Engineer: The target is a HIT domain-containing protein from Gammaproteobacteria: MTKDFELHADLQRDGIVLADFPLCRLLLCNDSNYPWFIMVPRVAGVKDIYQMNWQDQQQFLNESSALSEILMQCFNGDKMNVAALGNVTPQLHIHHIVRFAADPSWPKPIWGQLPLKPYTESELAELKAKLMPMLNEVIIAS

The starting minibinder is: MSIAEKLELIEEMRRTIAELERRLAELIAGKDTIKSRYLKRQTQINIVYLRMKIEELRRAIERMQ

Predicted starting complex, target first:
């Protein structure tokens, strides 16, 4: 149930809302060093995946899997990194990061490796033009 | 909860149902044009999930009346 859900201020500040899946809000993390996305299940008051009911846990995995396949196709990646951390921002959010064997941080997790590099307007427009048509059949518009 | 607060909550839930029903209708209308077998299956799963959420909201409204 999504009526009391509000996106945490940290995620509003650090992310760009792209779309809503049936359960999750999809954000682009505003760091252009990697194709880095965040799925936020629109469930009020949860910090961790286990706190969602069974149907929402399964739906999250379905949406995460669909997103991951689309991202790998869109960016021609070598590996998805999928992680829920949340020590600083406790609202449940799951990182989906396309990794390349040649990326500057491989094989390490991306955290702590490079300073954040915000998207320019033109970079964002190019990313949206490529990605959003591929998402159309699995999202419900925000 | 006051009567006014209860009616406002019911109205909000009905607006949410209407939005979900519109999105569900869009997914249903488009599902047979999807060429990827994978994406077609994902859309069908999303349709089932949305129907379940709409029914949950309807039952919640019913219990409040």

Analyst: All structures and binding outcomes here are computational estimates, not measurements.

Engineer: Does Arg23Lys + Leu39Ala + Asn46Leu in the binder raise, lower or preserve binding?

Analyst: It lowers predicted binding relative to the starting design, our reference. Binder Asn46 hydrogen-bonds to target Gln59 and the Val138 backbone, which a leucine side chain cannot do. That may contribute, but the variant has no reliable pose.

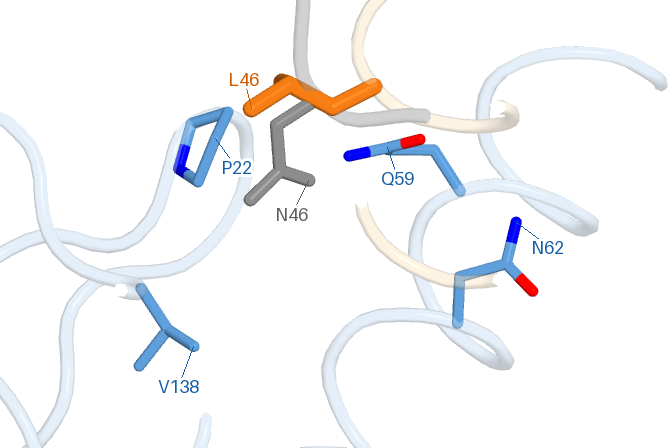
Asn46Leu near target Gln59 and Val138, with the old side chain gray, the new one orange and target residues blue. Throughout, dashed lines are the polar contacts of just the one model drawn; a bond that most other predictions lack is treated as absent in the text.

Engineer: Does Leu27Arg + Ile45His + Leu50Phe gain or lose affinity?

Analyst: It loses predicted affinity. Binder Leu27 grazes target Ile139 and Ile140, while Ile45 and Leu50 rest on target Asn62 and Pro22. Charge or bulk may fit poorly there, though the new contacts are uncertain.

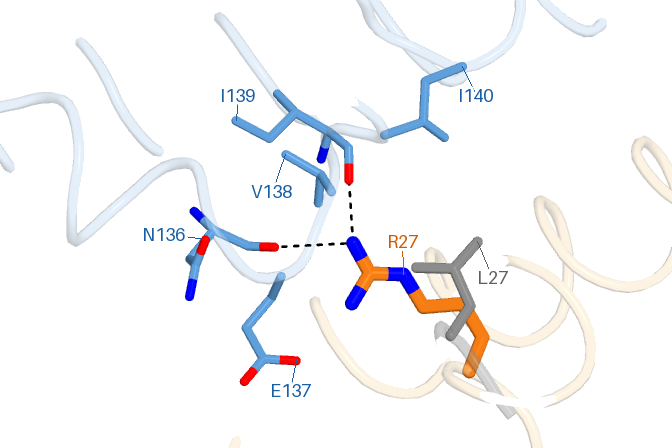
Leu27Arg near target Glu137, Ile139 and Ile140.

Engineer: In what direction, if any, would Leu27Asn + Ile34Lys + Asn46Met + Tyr49Leu move binding?

Analyst: Sharply downward in the prediction, with no dependable pose. Binder Tyr49 lies against target Pro22, Leu23 and Gln59 and hydrogen-bonds to Asp56. Leucine lacks both its ring and its hydroxyl, one plausible cost among several.

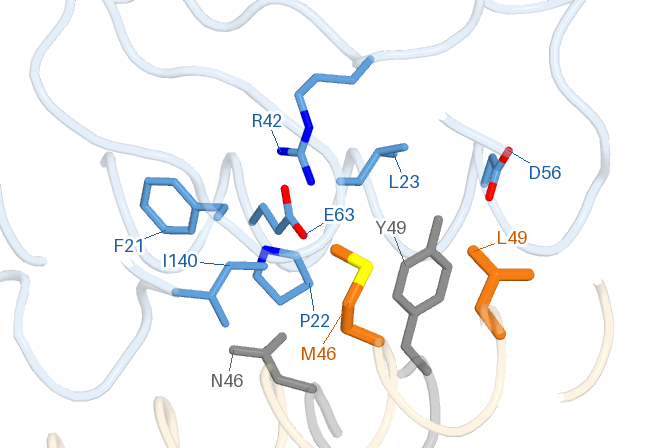
Tyr49Leu + Asn46Met, overlaid on the reference pose, near target Pro22, Leu23 and Asp56.

Engineer: Does Leu39Tyr + Tyr49Thr + Lys53His raise, lower or preserve binding?

Analyst: It greatly lowers computed binding, and placement is uncertain. The binder again gives up Tyr49, and mostly neutral histidine is unlikely to replace Lys53's salt bridge to target Asp56.

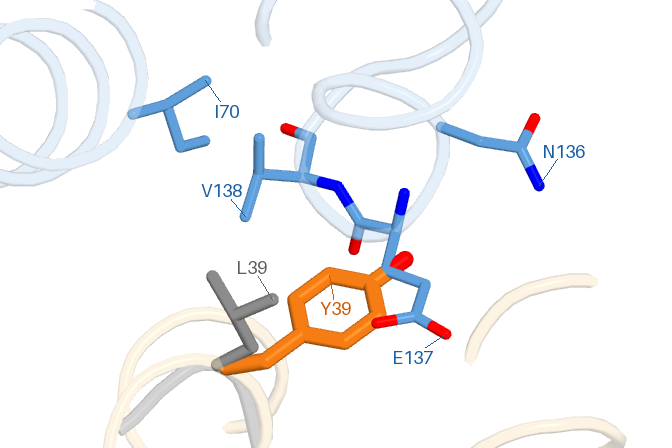
Leu39Tyr, overlaid on the reference pose, near target Ile70, Glu137 and Val138.

Engineer: Is affinity gained or lost with Ile34His + Asn46Ser + Leu57Met?

Analyst: Lost, as modelled. In the reference, binder Ile34 meets target Glu137, Asn46 bonds to target Gln59, and Leu57 touches target Met1. Without a trustworthy new pose, the cause stays open.

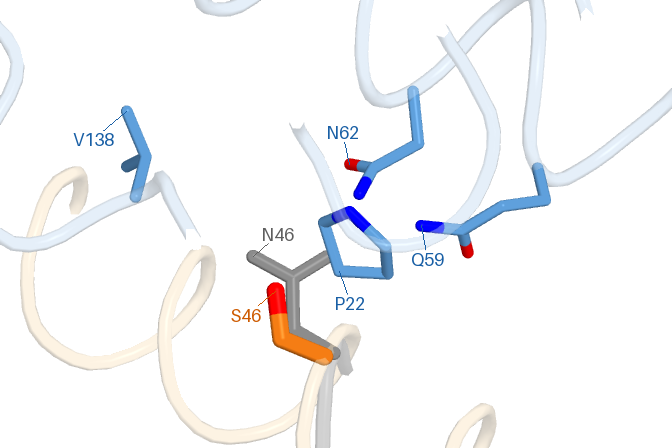
Asn46Ser, overlaid on the reference pose, near target Gln59 and Asn62.

Engineer: Which way would Tyr38Gly + Gln42Tyr + Leu50Ala move binding?

Analyst: Downward, by prediction. Binder Tyr38 and Gln42 both lean on target Ala66, and Leu50 on target Pro22. Glycine and alanine remove packing surface, but no clear pose emerges and the mutations' effects cannot be separated.

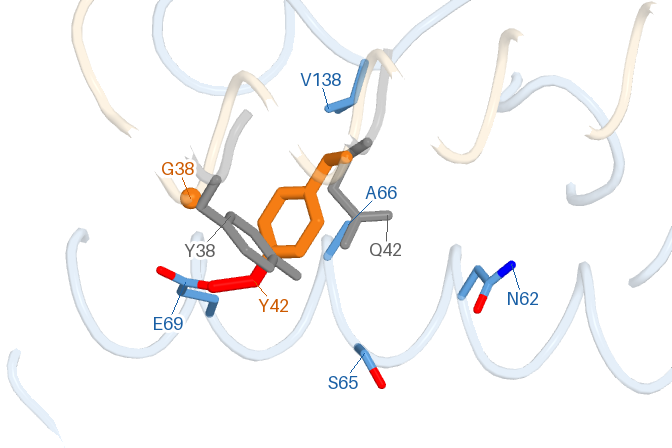
Gln42Tyr + Tyr38Gly near target Asn62, Ala66 and Glu69.

Engineer: Does Arg23Glu + Ile34Gln + Tyr38Phe raise, lower or preserve binding?

Analyst: It lowers expected binding. Binder Tyr38 hydrogen-bonds to the target backbone at Ser65 and Ala66, and phenylalanine lacks the necessary hydroxyl. The charge beside target Ile140 also reverses. Either could matter, but the pose is unresolved.

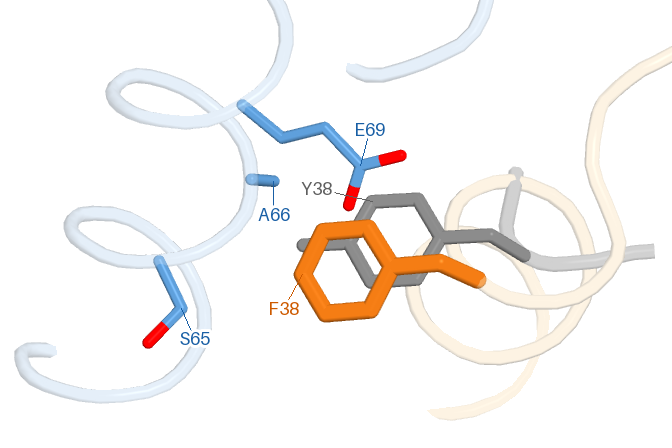
Tyr38Phe near target Ser65, Ala66 and Glu69.

Engineer: Does Arg23Gln + Leu27Ala + Leu50His gain or lose affinity?

Analyst: It loses computed affinity and cannot be placed reliably. The original side chains sit against target Ile140 and Pro22, nonpolar surfaces that shorter or more polar replacements may cover less well.

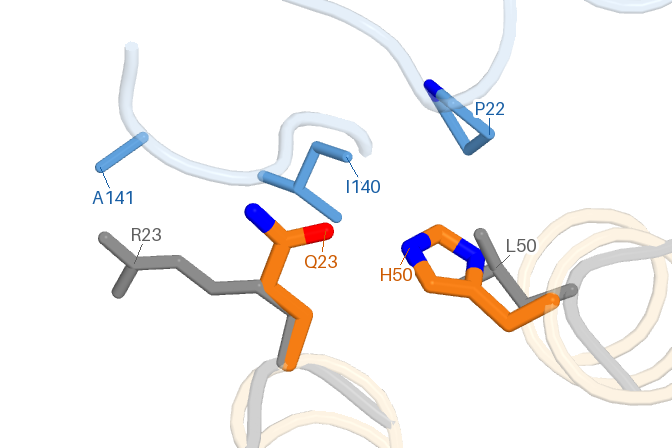
Arg23Gln + Leu50His, overlaid on the reference pose, near target Pro22 and Ile140.

Engineer: In what direction would Gln42Tyr alone move binding?

Analyst: Strongly upward in the prediction, making this the new reference. Glutamine's hydrogen bond to target Asn62 gives way to a ring lying across Asn62, Ser65 and Ala66. That broader packing apparently outweighs both the lost bond and binder Tyr38's lost contacts with target Ser65 and Ala66.

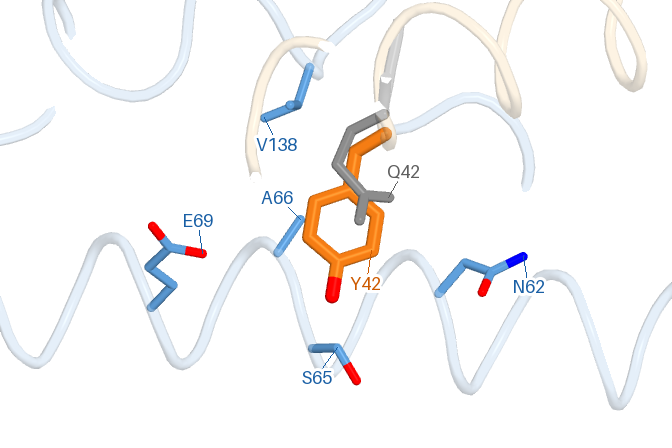
Gln42Tyr near target Asn62, Ser65 and Ala66.

Engineer: Does adding Tyr38Gly raise, lower or preserve binding?

Analyst: It lowers predicted binding severely, leaving no credible pose. Binder Tyr38 still rests on target Glu69 in the reference. Glycine removes that side chain and can loosen a helix, perhaps with nothing in this background to compensate.

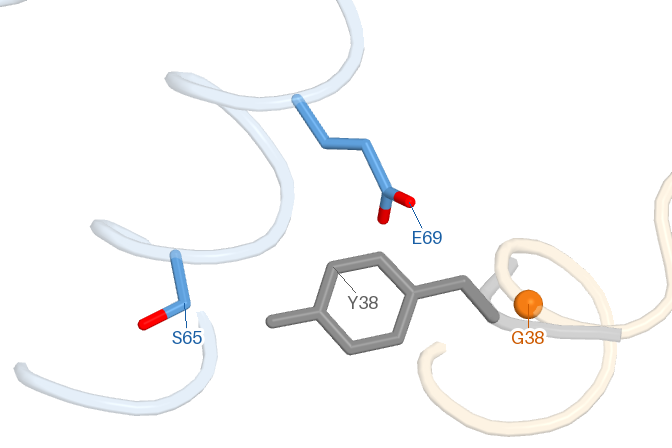
Tyr38Gly near target Ser65 and Glu69.

Engineer: Does Glu19Phe + Glu26Lys + Tyr38Gly + Asn46Ser gain or lose affinity?

Analyst: It gains predicted affinity and becomes the reference. Binder Ser46 keeps asparagine's bond to target Gln59 and adds one to Asn62, while leaving Pro22 and Val138. Binder Phe19 brushes target Ile140, and Lys26 has no consistent partner. Binder Ser36 now bonds to target Glu69, and Leu39 settles against target Ala66 and Glu69. These contacts may offset the glycine that is so costly alone, but no single mutation earns the credit.

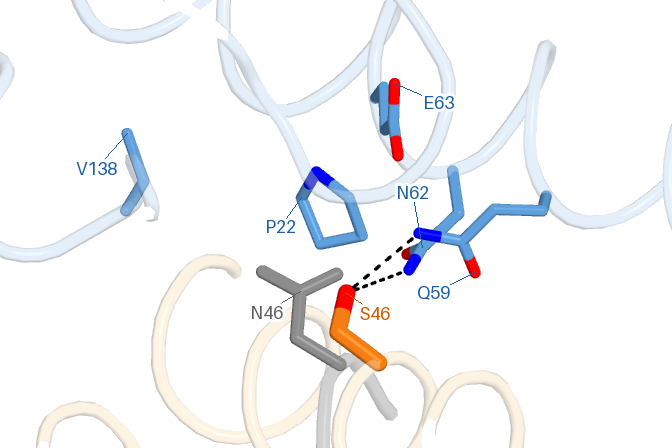
Asn46Ser near target Gln59, Asn62 and Val138.

Engineer: Which way would Arg23Asn + Leu39Ala + Lys53Leu move binding?

Analyst: Far downward, as modelled. Binder Asn23 loses arginine's bond to the target Ile140 backbone, and Ala39 gives up packing against target Ala66, Glu69 and Ile70. Leu53 cannot form the salt bridge to target Asp56, and binder Ser36's bond also disappears. The losses probably add up.

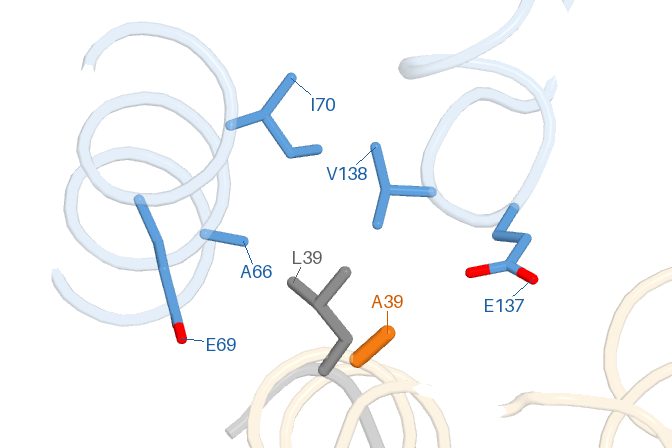
Leu39Ala near target Ala66, Glu69 and Ile70.

Engineer: Does Met13Lys + Thr16Asp + Arg23Met raise, lower or preserve binding?

Analyst: It raises predicted binding and becomes the reference. Binder Met23 trades arginine's backbone bond for wider nonpolar contact with target Phe21, Pro22, Ile139 and Ile140, which suits a flexible, hydrophobic side chain. Binder Phe19 reaches target Asp20, and Lys26 bonds to the target Asn136 backbone. Together these seem to outweigh binder Lys13 leaving target Met1 and binder Asp16 sitting near the like-charged target Asp4.

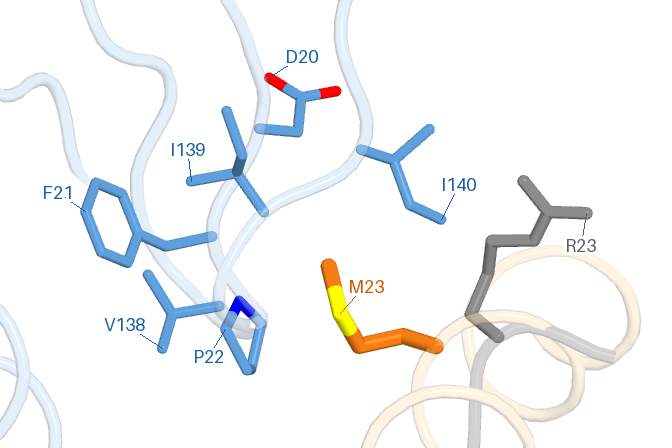
Arg23Met near target Phe21, Pro22, Ile139 and Ile140.

Engineer: Is affinity gained or lost with Leu27Phe + Gly38Asn + Ile45Met + Leu50Glu?

Analyst: Lost, by prediction. Binder Phe27 adds packing around target Pro22 and Ile139, and Asn38 bonds to target Ser65 and Glu69. However, binder Phe19 and Met23 lose target Asp20 and Phe21 respectively, and Glu50 puts a charge against target Pro22. These costs may exceed the gains.

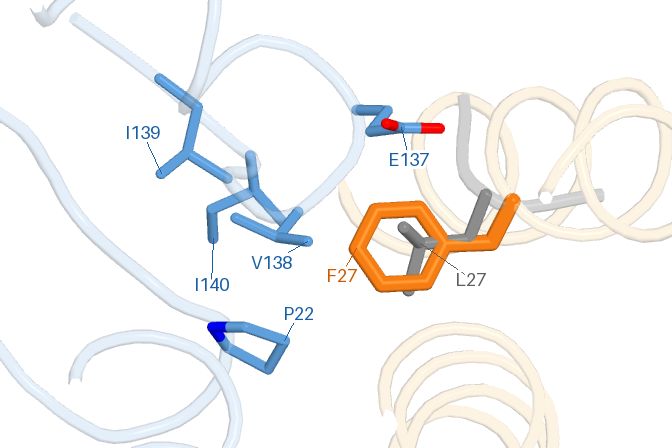
Leu27Phe near target Pro22, Val138, Ile139 and Ile140.

Engineer: In what direction, if any, would Ile45Asn move binding?

Analyst: Predicted binding roughly stays put, and so does the reference. Isoleucine rests on target Asn62, whereas asparagine only skims Gln59 and Asn62, suggesting that this packing contributes little.

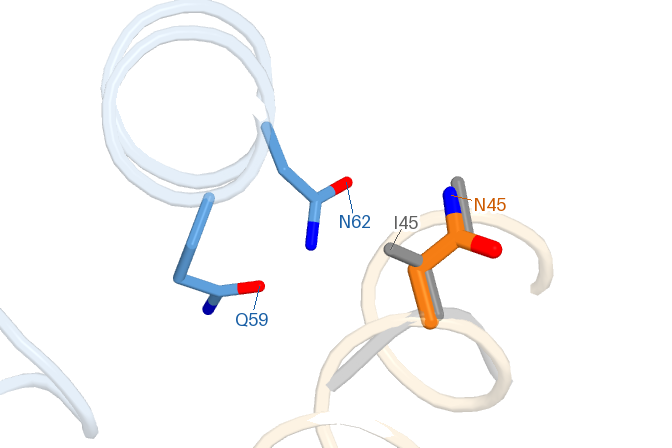
Ile45Asn near target Gln59 and Asn62.

Engineer: Does Met64Leu raise, lower or preserve binding?

Analyst: It approximately preserves computed binding and is not kept. Neither side chain makes lasting contact with the target.

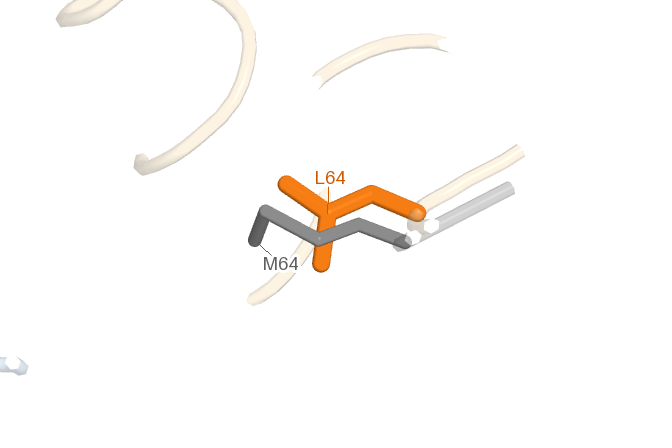
Met64Leu, with no target residue close enough to draw.

Engineer: Does Glu12Asp gain or lose affinity?

Analyst: Neither; predicted affinity is about the same, so the reference stands. Both side chains put a negative charge near target Asp4, so any repulsion presumably persists.

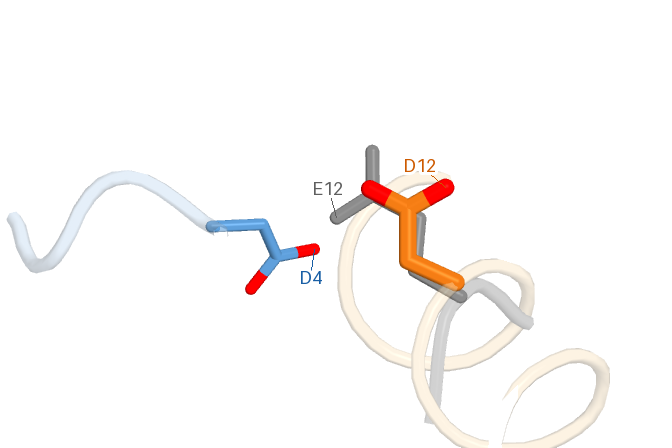
Glu12Asp near target Asp4.

Engineer: Which way would Met1Tyr + Met23Phe + Lys26Thr + Ser46His move binding?

Analyst: Steeply downward in the prediction, with no settled pose. Rigid rings may not fit where binder Met23 meets the nonpolar patch or Ser46 bonds to target Gln59 and Asn62. Threonine may also fall short of the target backbone at Asn136 and Ile139, which lysine reaches.

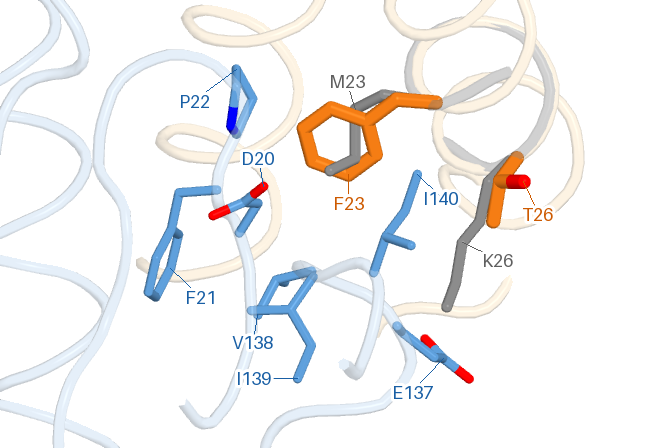
Met23Phe + Lys26Thr, overlaid on the reference pose, near target Phe21, Pro22 and Ile139.

Engineer: Does Leu50Phe alone raise, lower or preserve binding?

Analyst: It greatly lowers predicted binding. The ring keeps leucine's contact with target Pro22 and adds Ile140, but binder Phe19 leaves target Asp20, and binder Glu12 and Asp16 no longer sit near target Asp4. The bulk may displace the binder's first helix, though the contacts don't fully explain so large a drop.

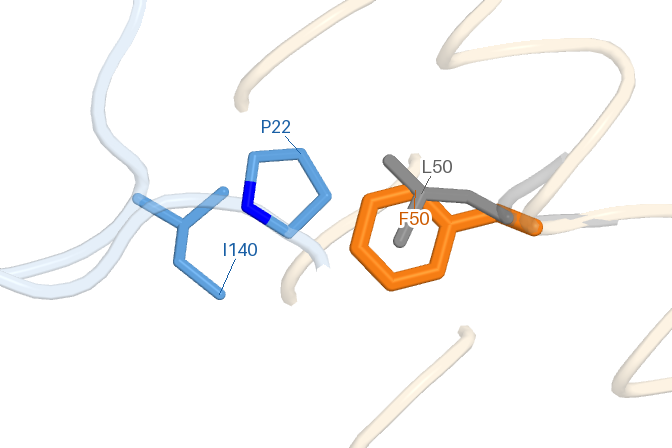
Leu50Phe near target Pro22 and Ile140.

Engineer: Which design is best overall?

Analyst: The last reference, predicted to bind far better than the start, with a confidently modelled interface. It carries Met13Lys + Thr16Asp + Glu19Phe + Arg23Met + Glu26Lys + Tyr38Gly + Gln42Tyr + Asn46Ser: MSIAEKLELIEEKRRDIAFLERMLAKLIAGKDTIKSRGLKRYTQISIVYLRMKIEELRRAIERMQ

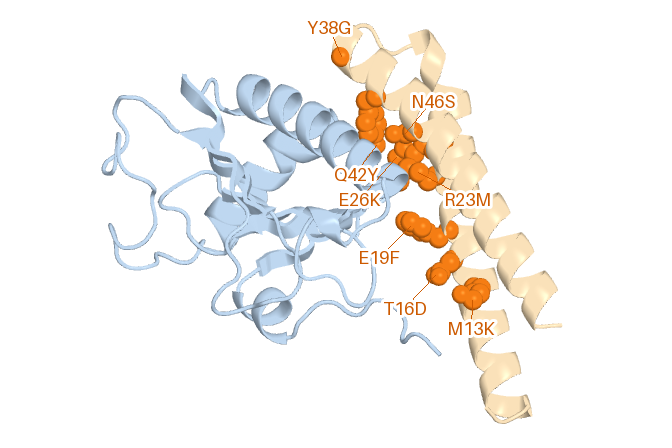
The final complex, with the target pale blue, the binder pale orange and side chains that differ from the start as orange spheres.

Engineer: What does this target want from a binder?

Analyst: The predictions most clearly favor tyrosine at binder position 42, against target Asn62 and Ala66. Evidence from combined mutations supports binder Leu39 against target Ala66 and Ile70, a small hydrogen-bonding residue at 46 facing target Gln59, and binder Tyr49 and Lys53 engaging target Asp56. It also favors flexible, nonpolar Met23 over the target's Phe21, Pro22, Ile139 and Ile140, flanked by binder Phe19 and Lys26.

Binder position 50 fares best as leucine, while 45 tolerates asparagine. The predictions argue against phenylalanine at 50, stripping away the partners of target Asp56, or replacing binder Tyr38 with glycine without accompanying changes.